Biochemist: The target is a protein from Alphaproteobacteria with a DNA-binding domain like that of the T6SS transcription factor RovC. Its sequence is: MGQKTSSFLDEPPISQSLTSYDREHMALYLRLLDSARDGAAWQEAVQVIFGLDPSHDPQRCRHVHDTHLARARWMTEQGYRELTRPPH

The starting binder, an antibody Fv, is: VH: EVQLVESGAEVKKPGSSVKVSCKASGDTFSNFAISWVRQAPGQGLEWMGGIIPVFDAANYAQKFQGRVTITADESTSTAYMELSSLRSEDTAVYYCARISFIIGGGQLVMLPMDVWGQGTTVTVSS VL: QSALTQPASVSGSLGQSVTISCTGSSSDVRGNTSFSWYQQHPGKAPNLMIYDDERPSGVSNRFSGSKSGNTASLTISGLQAEDEADYYCSSVVGLLRYVFGGGTKLTVL

Structure prediction before any mutation:
Amino acid sequence: MGQKTSSFLDEPPISQSLTSYDREHMALYLRLLDSARDGAAWQEAVQVIFGLDPSHDPQRCRHVHDTHLARARWMTEQGYRELTRPPH
Amino acid sequence: EVQLVESGAEVKKPGSSVKVSCKASGDTFSNFAISWVRQAPGQGLEWMGGIIPVFDAANYAQKFQGRVTITADESTSTAYMELSSLRSEDTAVYYCARISFIIGGGQLVMLPMDVWGQGTTVTVSS
Amino acid sequence: QSALTQPASVSGSLGQSVTISCTGSSSDVRGNTSFSWYQQHPGKAPNLMIYDDERPSGVSNRFSGSKSGNTASLTISGLQAEDEADYYCSSVVGLLRYVFGGGTKLTVL
């Protein structure tokens, strides 16, 4: 599941709270965390997860990878709590 | 403490679909994942797929990709597994199971299946 | 082909110990892979017995787990009649992705 390339920004919007972008890309964040845990190279991850060619514009590809992975890690440290809090 | 209660037995014809429910009690549904495992008569356990409801993220075994859909309704603490295009070899007991996970420090770690439903018998015959 | 290989059956006498092995293929088993063991009596749902070398609350200390490389082992000491069951190993092979071994029937003589 989550195998199709979805529309994405070069970097996630930054916020102290989960954004609509985060909620729409949660599966992508989980795939990045899984890839990093497996020790996969960023080039492989960006190609498999984002559908980008890391040999074409590698600075952009690395930036897309690193910013999304950083946001995914933030989600595990802080953001997930909004998903488990009572709505009030 | 946590219990998983599955829907009742089903008798289905080839080519139809079945949807099994799994209701959780005793803990918040958003604190764990639900896995689906089936077992044909006299056979072993076969993992089908699962869902992490809080992330709305599902994953499926390659064998079932395209025939299985797993969903969850957080408001009723219920997960669902739907298997389509049924064949006689889909006759099995279908279990749901809880998977707790550890989240933090940049990681999400999946644990084993520590609570199981009672199983739902699905029989596919003409 | 199963990613986890178990013997089809093992047997042991009352009071003895048995060990059930579970070997993963290198292509399907990631580094630092955790293994789990489930017991299933006829007509019942599986029950988690071991996660790596840890026992869930309520599981007898007669059950222990270990691993070396891609091989996990379940050891049952002081065999009792109620230990006669099917035993499955399982591994996490990705985020929310699991595989089971083919199962081992334990007979207590």
């Amino acid at each position: 599941m989550g195998q199709k390339t979805s529309s994405f920004l070069d970097e996630p919007p930054i916020s102290q709270s989960l954004t609509s972008y985060d909620r729409e890309h949660m599966a992508l964040y989980l795939r990045l965390l899984d890839s990093a845990r497996d020790g996969a190279a960023w080039q492989e991850a960006v190609q498999v997860i984002f559908g980008l060619d890391p040999s074409h514009d590698p600075q952009r590809c690395r930036h897309v990878h690193d910013t999304h992975l950083a946001r995914a890690r933030w989600m595990t440290e802080q953001g997930y709590r909004e998903l488990t809090r009572p709505p009030h | 403490e946590v219990q998983l209660v599955e829907s009742g037995a089903e008798v289905k014809k080839p080519g139809s679909s079945v949807k099994v429910s799994c209701k959780a009690s005793g803990d918040t549904f958003s604190n764990f994942a639900i896995s689906w495992v089936r077992q044909a008569p006299g056979q072993g356990l076969e993992w089908m797929g699962g869902i992490i409801p809080v992330f709305d993220a599902a994953n499926y075994a390659q064998k079932f990709q395209g025939r299985v859909t797993i969903t969850a309704d957080e408001s009723t603490s219920t997960a669902y597994m739907e298997l389509s295009s049924l064949r006689s070899e889909d006759t099995a007991v279908y279990y749901c199971a809880r998977i707790s996970f550890i989240i933090g420090g940049g990681q999400l770690v999946m644990l084993p299946m520590d609570v199981w439903g009672q199983g739902t018998t699905v029989t596919v015959s003409s | 082909q199963s990613a986890l290989t178990q013997p089809a059956s093992v047997s042991g006498s009352l009071g003895q110990s048995v060990t059930i092995s579970c070997t993963g293929s290198s292509s399907d088993v990631r580094g630092n892979t955790s293994f789990s063991w489930y017991q299933q009596h006829p007509g019942k749902a599986p029950n988690l017995m071991i996660y790596d070398d840890e026992r869930p609350s309520g599981v007898s200390n007669r059950f222990s787990g270990s691993k070396s490389g891609n091989t996990a082992s379940l050891t049952i000491s002081g065999l009792q009649a109620e230990d006669e069951a099917d035993y499955y190993c399982s591994s996490v092979v990705g985020l929310l992705r699991y595989v089971f071994g083919g199962g081992t029937k334990l007979t207590v003589l």

Where is the site?

Structural biologist: Mostly on helices, with hydrophobic M26, L30, M75, Y80 and L83, polar T76, and acidic D34 and D38. Numbering is sequential along each chain, and residues not marked heavy-chain or light-chain are the target's. All structures and binding changes here are computed, with no measurement to confirm them.

Biochemist: Does heavy-chain I103→N reduce binding?

Structural biologist: Yes, it is predicted to. The isoleucine, in CDR-H3, rests against T76 and Y80. With asparagine the binder sits differently, and this residue only grazes L18 and R23. A polar amide probably cannot replace that hydrophobic packing.

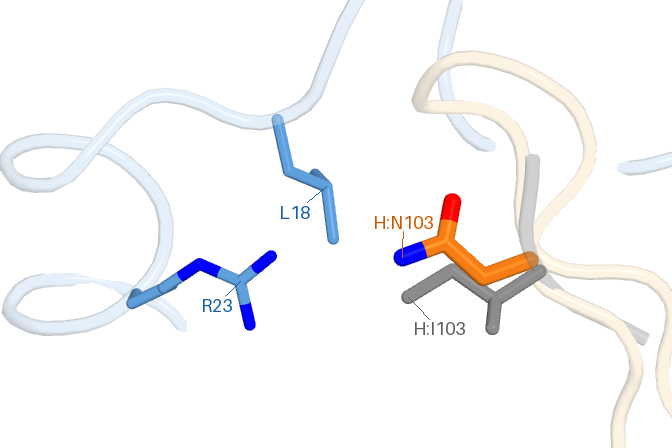
Heavy-chain I103→N overlaid near target L18 and R23, with the old side chain gray, the new orange and target residues blue. Here and below, any dashes link polar atoms that lie close in one sampled model; the description keeps to bonds found in a majority of the models.

Biochemist: Does binding get worse or better with heavy-chain G104→Y?

Structural biologist: Far worse, the prediction says. The glycine brushes T76, and the mutant has no reliable placement. The loop may lack room for a ring, or need glycine's flexibility.

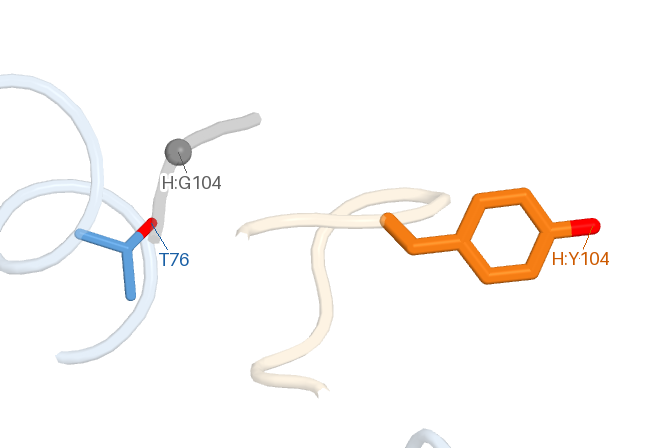
Heavy-chain G104→Y overlaid near target T76.

Biochemist: If the working design acquires light-chain G94→I, which way does binding move?

Structural biologist: Probably nowhere; it is modelled as flat. Either residue in this CDR-L3 position only skims D34, so the added bulk seems to find little use. Light-chain R30 loses its salt bridge to D34 without evident cost.

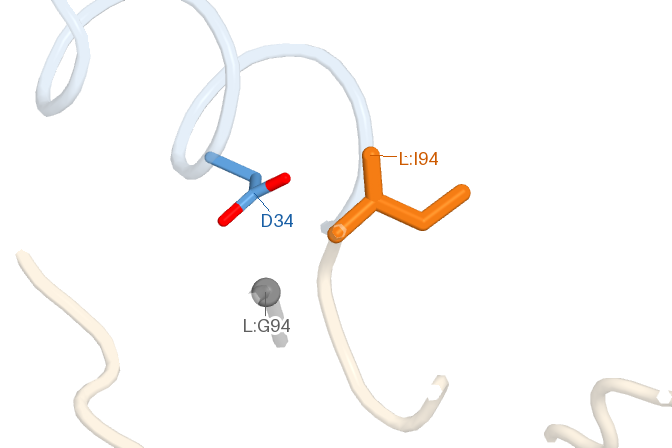
Light-chain G94→I beside target D34.

Biochemist: Would you keep or drop heavy-chain S30→M + light-chain R30→Y?

Structural biologist: Drop it; predicted binding suffers badly. The serine hardly reaches T84, but the arginine forms salt bridges with D34 and D38, and the mutant cannot be placed with confidence. Losing the positive charge there is a plausible cause, though the swaps aren't separated.

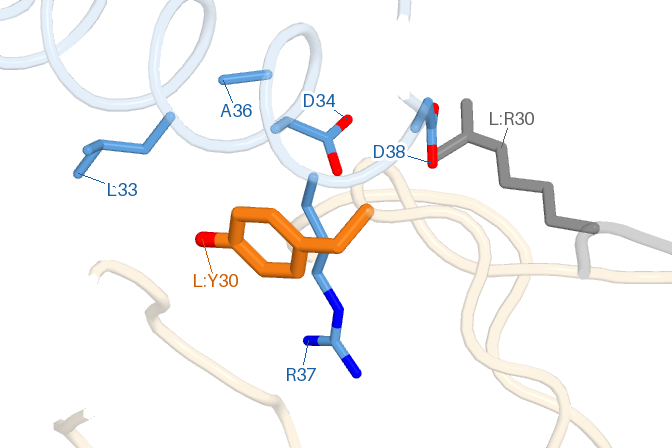
Light-chain R30→Y overlaid near target L33, D34, A36, R37 and D38.

Biochemist: After heavy-chain V109→S + light-chain G94→K, does the Fv bind more or less avidly?

Structural biologist: More avidly, by prediction, and this becomes the working design. The valine lies against R37, whereas serine makes no lasting contact. Lysine, replacing a glycine that skims D34, forms a salt bridge with D38, while light-chain R30 stops packing there. Matching the acidic patch may help, but neither swap alone can be credited.

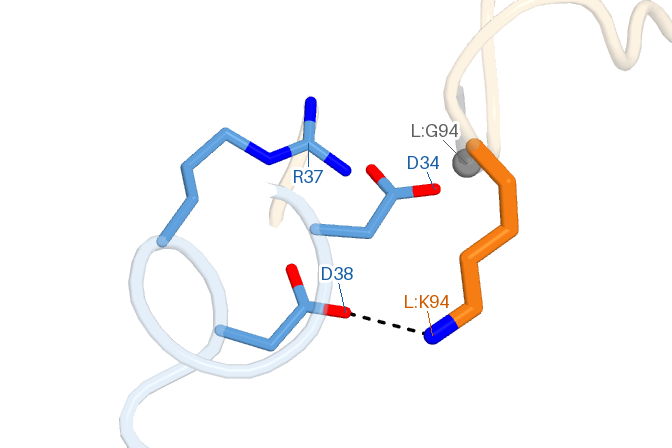
Light-chain G94→K with target D34, R37 and D38.

Biochemist: Does heavy-chain A57→V favour binding or disfavour it?

Structural biologist: It favours predicted binding and is carried forward. In CDR-H2, alanine just reaches M1, A27 and L30, while valine nestles against M26, A27 and L30. Its two extra methyl groups probably fill out this hydrophobic contact. The backbones of heavy-chain G105 and G106 also gain hydrogen bonds to E77.

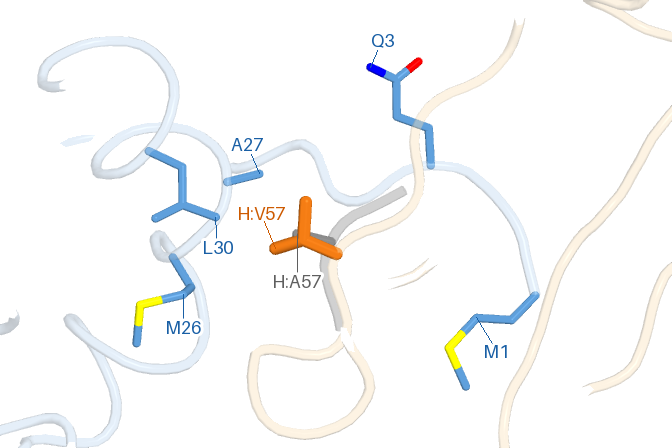
Heavy-chain A57→V with target M26, A27 and L30.

Biochemist: Does light-chain L95→I reduce binding?

Structural biologist: No, computed binding increases, so the working design takes it. Both isomers press against L30 and D34, with a backbone hydrogen bond to D34. The differences lie in CDR-H3: heavy-chain G104 gains a backbone-to-backbone hydrogen bond with T76, the two E77 bonds go, and heavy-chain L108 stops packing against L30. Branching nearer the backbone may resettle that neighbouring loop.

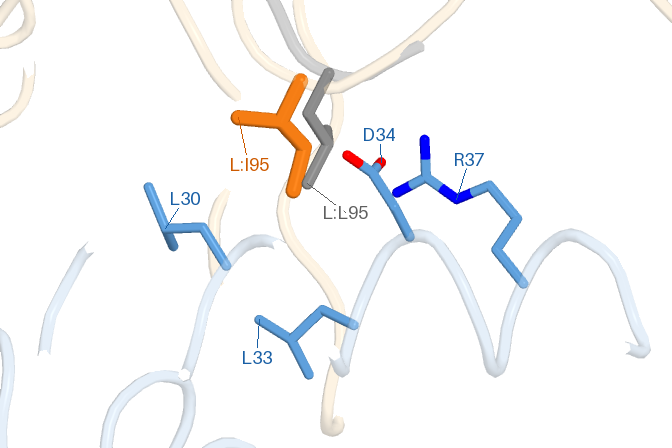
Light-chain L95→I with target L30, L33, D34 and R37.

Biochemist: Is binding worse or better with light-chain I95→F?

Structural biologist: Worse, as modelled. Phenylalanine keeps the local contacts, but light-chain K94 loses its D34 packing and D38 salt bridge, and heavy-chain G104 its bond to T76. The larger ring seems to disturb its neighbours.

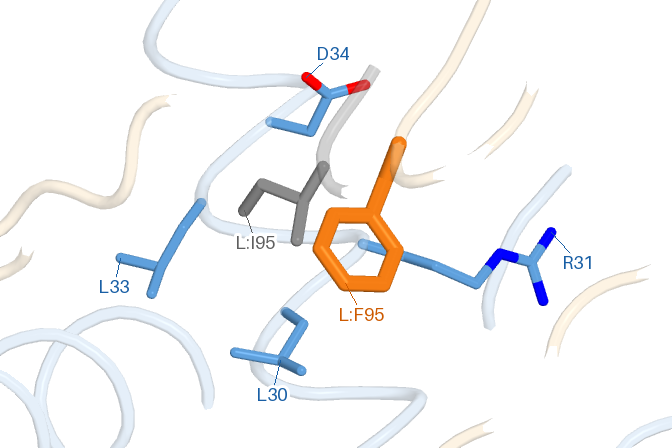
Light-chain I95→F with target L30, R31, L33 and D34.

Biochemist: Suppose the working design acquires heavy-chain S109→Y. Where does binding go?

Structural biologist: It is expected to stay flat, so serine remains. Neither side chain holds a steady contact with the target. Heavy-chain F55 gains packing against Y80, to no apparent benefit.

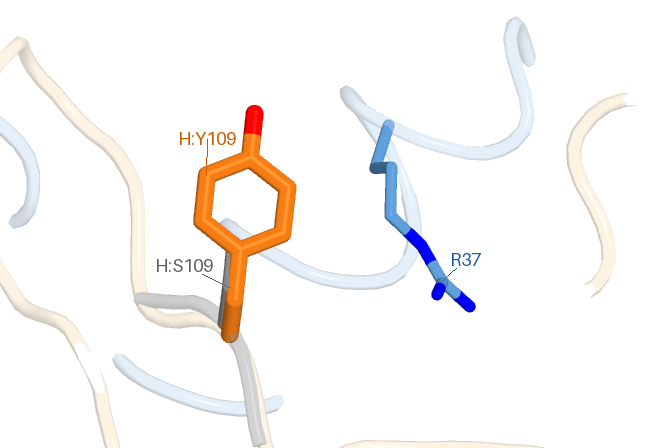
Heavy-chain S109→Y near target R37.

Biochemist: Would you keep heavy-chain F55→W or drop it?

Structural biologist: Drop it; modelled binding suffers. Both rings sit among M26, L30, M75 and L83, so the contacts don't explain the loss. Perhaps the larger indole fits less comfortably.

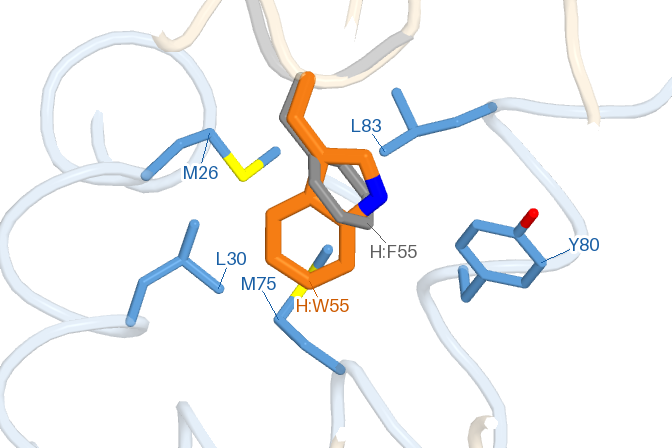
Heavy-chain F55→W with target M26, L30, M75, Y80 and L83.

Biochemist: After heavy-chain S109→G, is binding more or less avid?

Structural biologist: Far less avid, by prediction. Neither residue steadily touches the target, so contacts offer no explanation. Since valine, serine and tyrosine are all tolerated, glycine may leave CDR-H3 too flexible.

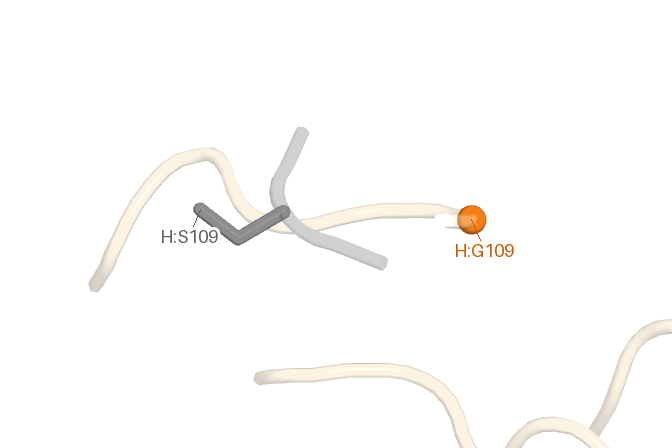
Heavy-chain S109→G overlaid, with no target residue close enough to draw.

Biochemist: Does heavy-chain F55→E favour or disfavour binding?

Structural biologist: It strongly disfavours computed binding. The ring that joins M26, L30, M75 and L83 is gone, and no dependable pose emerges. Burying a carboxylate among those nonpolar side chains would probably be costly.

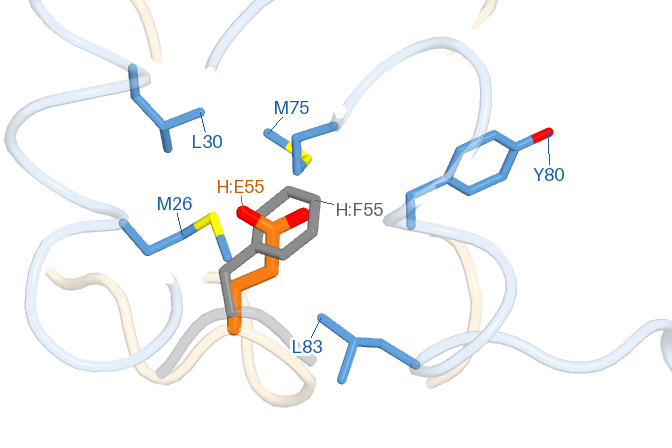
Heavy-chain F55→E overlaid near target M26, L30, M75, Y80 and L83.

Biochemist: Does light-chain R30→N weaken binding?

Structural biologist: No, predicted binding holds, though the swap isn't adopted. By now this CDR-L1 arginine only grazes D38, and asparagine has no stable contact. Light-chain K94 appears to have taken over the charge pairing.

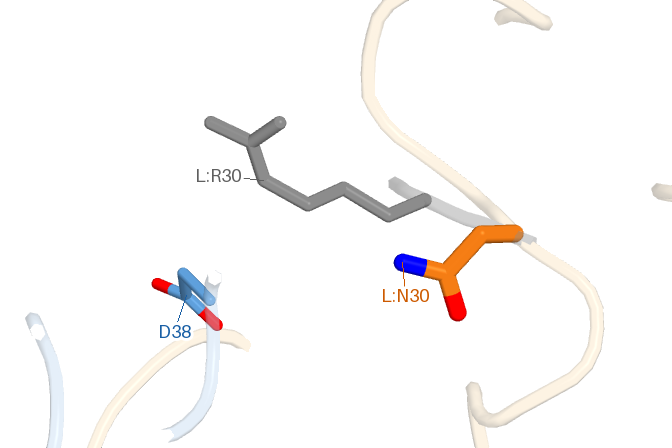
Light-chain R30→N near target D38.

Biochemist: Does binding get worse or better with heavy-chain G106→R?

Structural biologist: Most likely neither, as computed. The glycine backbone hydrogen-bonds to R73 and T76. Arginine keeps the T76 bond and lies along R73 and E77, bringing its positive charge near that of R73. Heavy-chain Q107 gains a hydrogen bond to the L33 backbone, while heavy-chain G104 loses its own to T76. Gains and losses may cancel, and glycine stays.

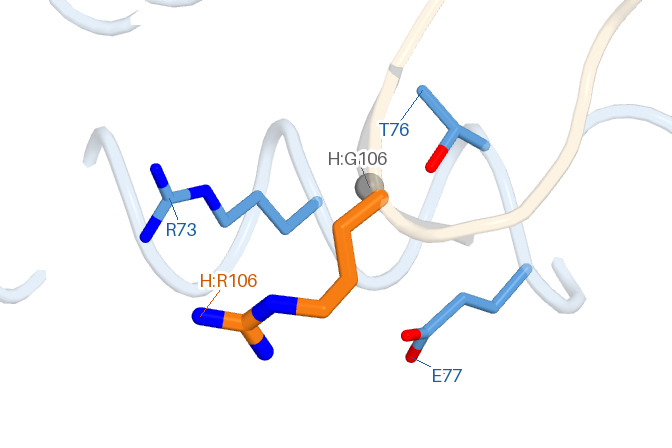
Heavy-chain G106→R with target R73, T76 and E77.

Biochemist: With heavy-chain I103→L + G105→I, which way would binding move?

Structural biologist: Nowhere much, in the prediction, so neither is kept. Leucine covers T76 and Y80 as isoleucine does, consistent with their similar chemistry. Heavy-chain position 105 goes from brushing T76 and E77 to brushing only E77. Heavy-chain G106 gains a backbone bond to E77 and heavy-chain Q107 leans on R37, without net effect.

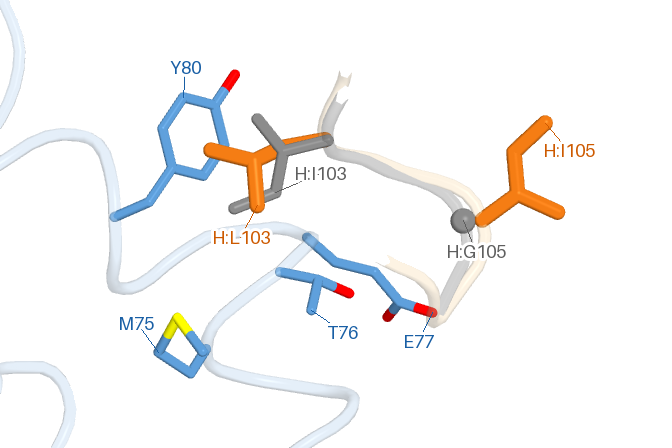
Heavy-chain I103→L + G105→I with target M75, T76, E77 and Y80.

Biochemist: Keep or drop heavy-chain V54→K + V57→A?

Structural biologist: Drop it; expected binding falls. Lysine only skims L83 and T84, where valine fits closely, and alanine trades packing against M26, A27 and L30 for a light touch on L30. Undoing the earlier gain at heavy-chain 57 could be enough, so the lysine's share is unknown.

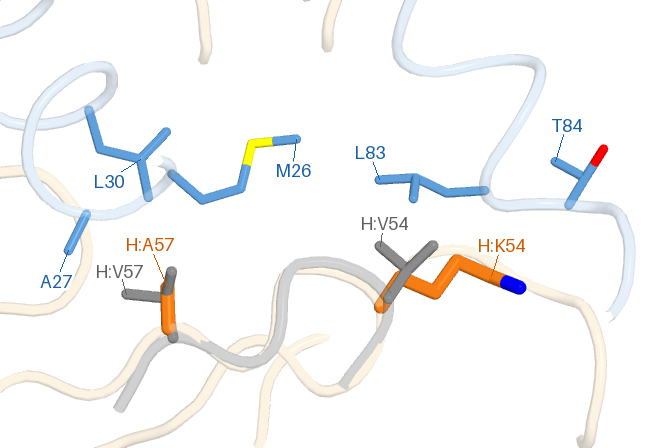
Heavy-chain V54→K + V57→A with target M26, A27, L30, L83 and T84.

Biochemist: After heavy-chain I52→T, does the Fv bind more or less avidly?

Structural biologist: Less avidly, the modelling suggests. Isoleucine's marginal contact with L30 disappears, as does the bond between heavy-chain G104 and T76. The larger hydrophobic residue may brace the binding loops.

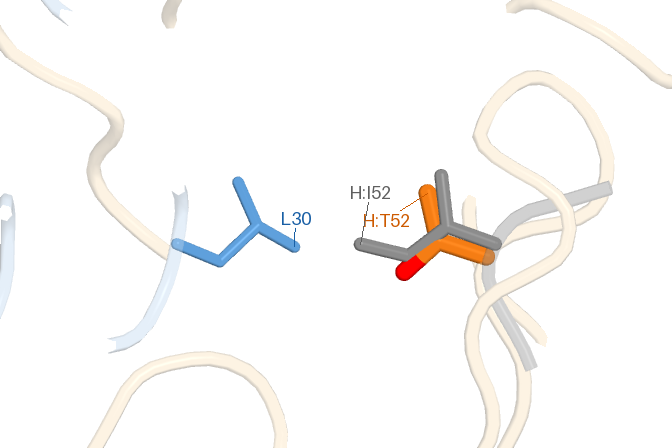
Heavy-chain I52→T near target L30.

Biochemist: Does heavy-chain S30→M + I103→Y favour binding or disfavour it?

Structural biologist: Neither, by prediction. Methionine grazes R85 where serine grazes L83 and T84. Tyrosine keeps the T76 and Y80 packing and adds M75, so a ring seems acceptable there. Heavy-chain G106 exchanges its backbone bond to T76 for one to E77, and heavy-chain Q107 gains packing and a hydrogen bond with L33. The extra contacts bring no clear advantage.

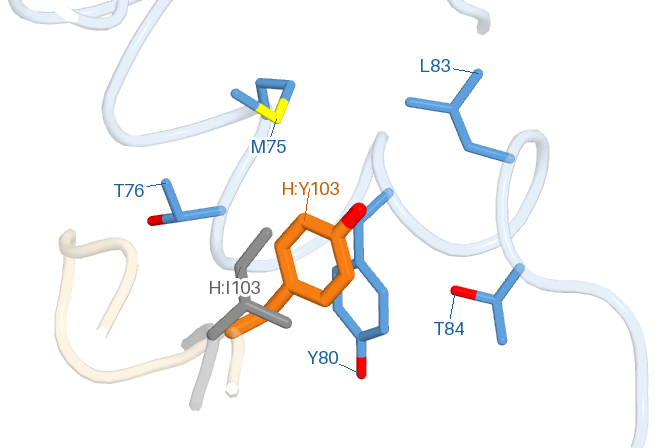
Heavy-chain I103→Y with target M75, T76, Y80, L83 and T84.

Biochemist: Which design comes out best overall?

Structural biologist: The one with heavy-chain A57→V + V109→S and light-chain G94→K + L95→I. It is predicted to bind far better than the start, with a confidently modelled interface. Its sequence is: VH: EVQLVESGAEVKKPGSSVKVSCKASGDTFSNFAISWVRQAPGQGLEWMGGIIPVFDVANYAQKFQGRVTITADESTSTAYMELSSLRSEDTAVYYCARISFIIGGGQLSMLPMDVWGQGTTVTVSS VL: QSALTQPASVSGSLGQSVTISCTGSSSDVRGNTSFSWYQQHPGKAPNLMIYDDERPSGVSNRFSGSKSGNTASLTISGLQAEDEADYYCSSVVKILRYVFGGGTKLTVL

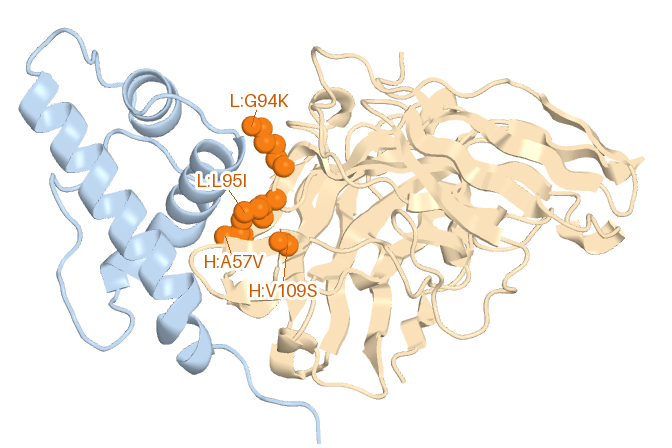
The final complex, with the target pale blue, the binder pale orange and side chains that differ from the start as orange spheres.

Biochemist: So what does this target want from a binder?

Structural biologist: The predictions favour well-fitted hydrophobic residues in CDR-H2: heavy-chain F55 among M26, L30, M75 and L83, heavy-chain V57 against M26, A27 and L30, and heavy-chain V54 on L83 and T84, with heavy-chain I52 retained. Heavy-chain 103 needs a sizeable nonpolar surface against T76 and Y80, while the neighbouring backbone hydrogen-bonds to R73 and T76. From the light chain they favour isoleucine at 95 and a positive charge near D34 and D38, as light-chain K94 supplies.

They argue against tryptophan or glutamate at heavy-chain 55, phenylalanine at light-chain 95, small polar residues at heavy-chain 52 or 103, tyrosine at heavy-chain 104, and glycine at heavy-chain 109.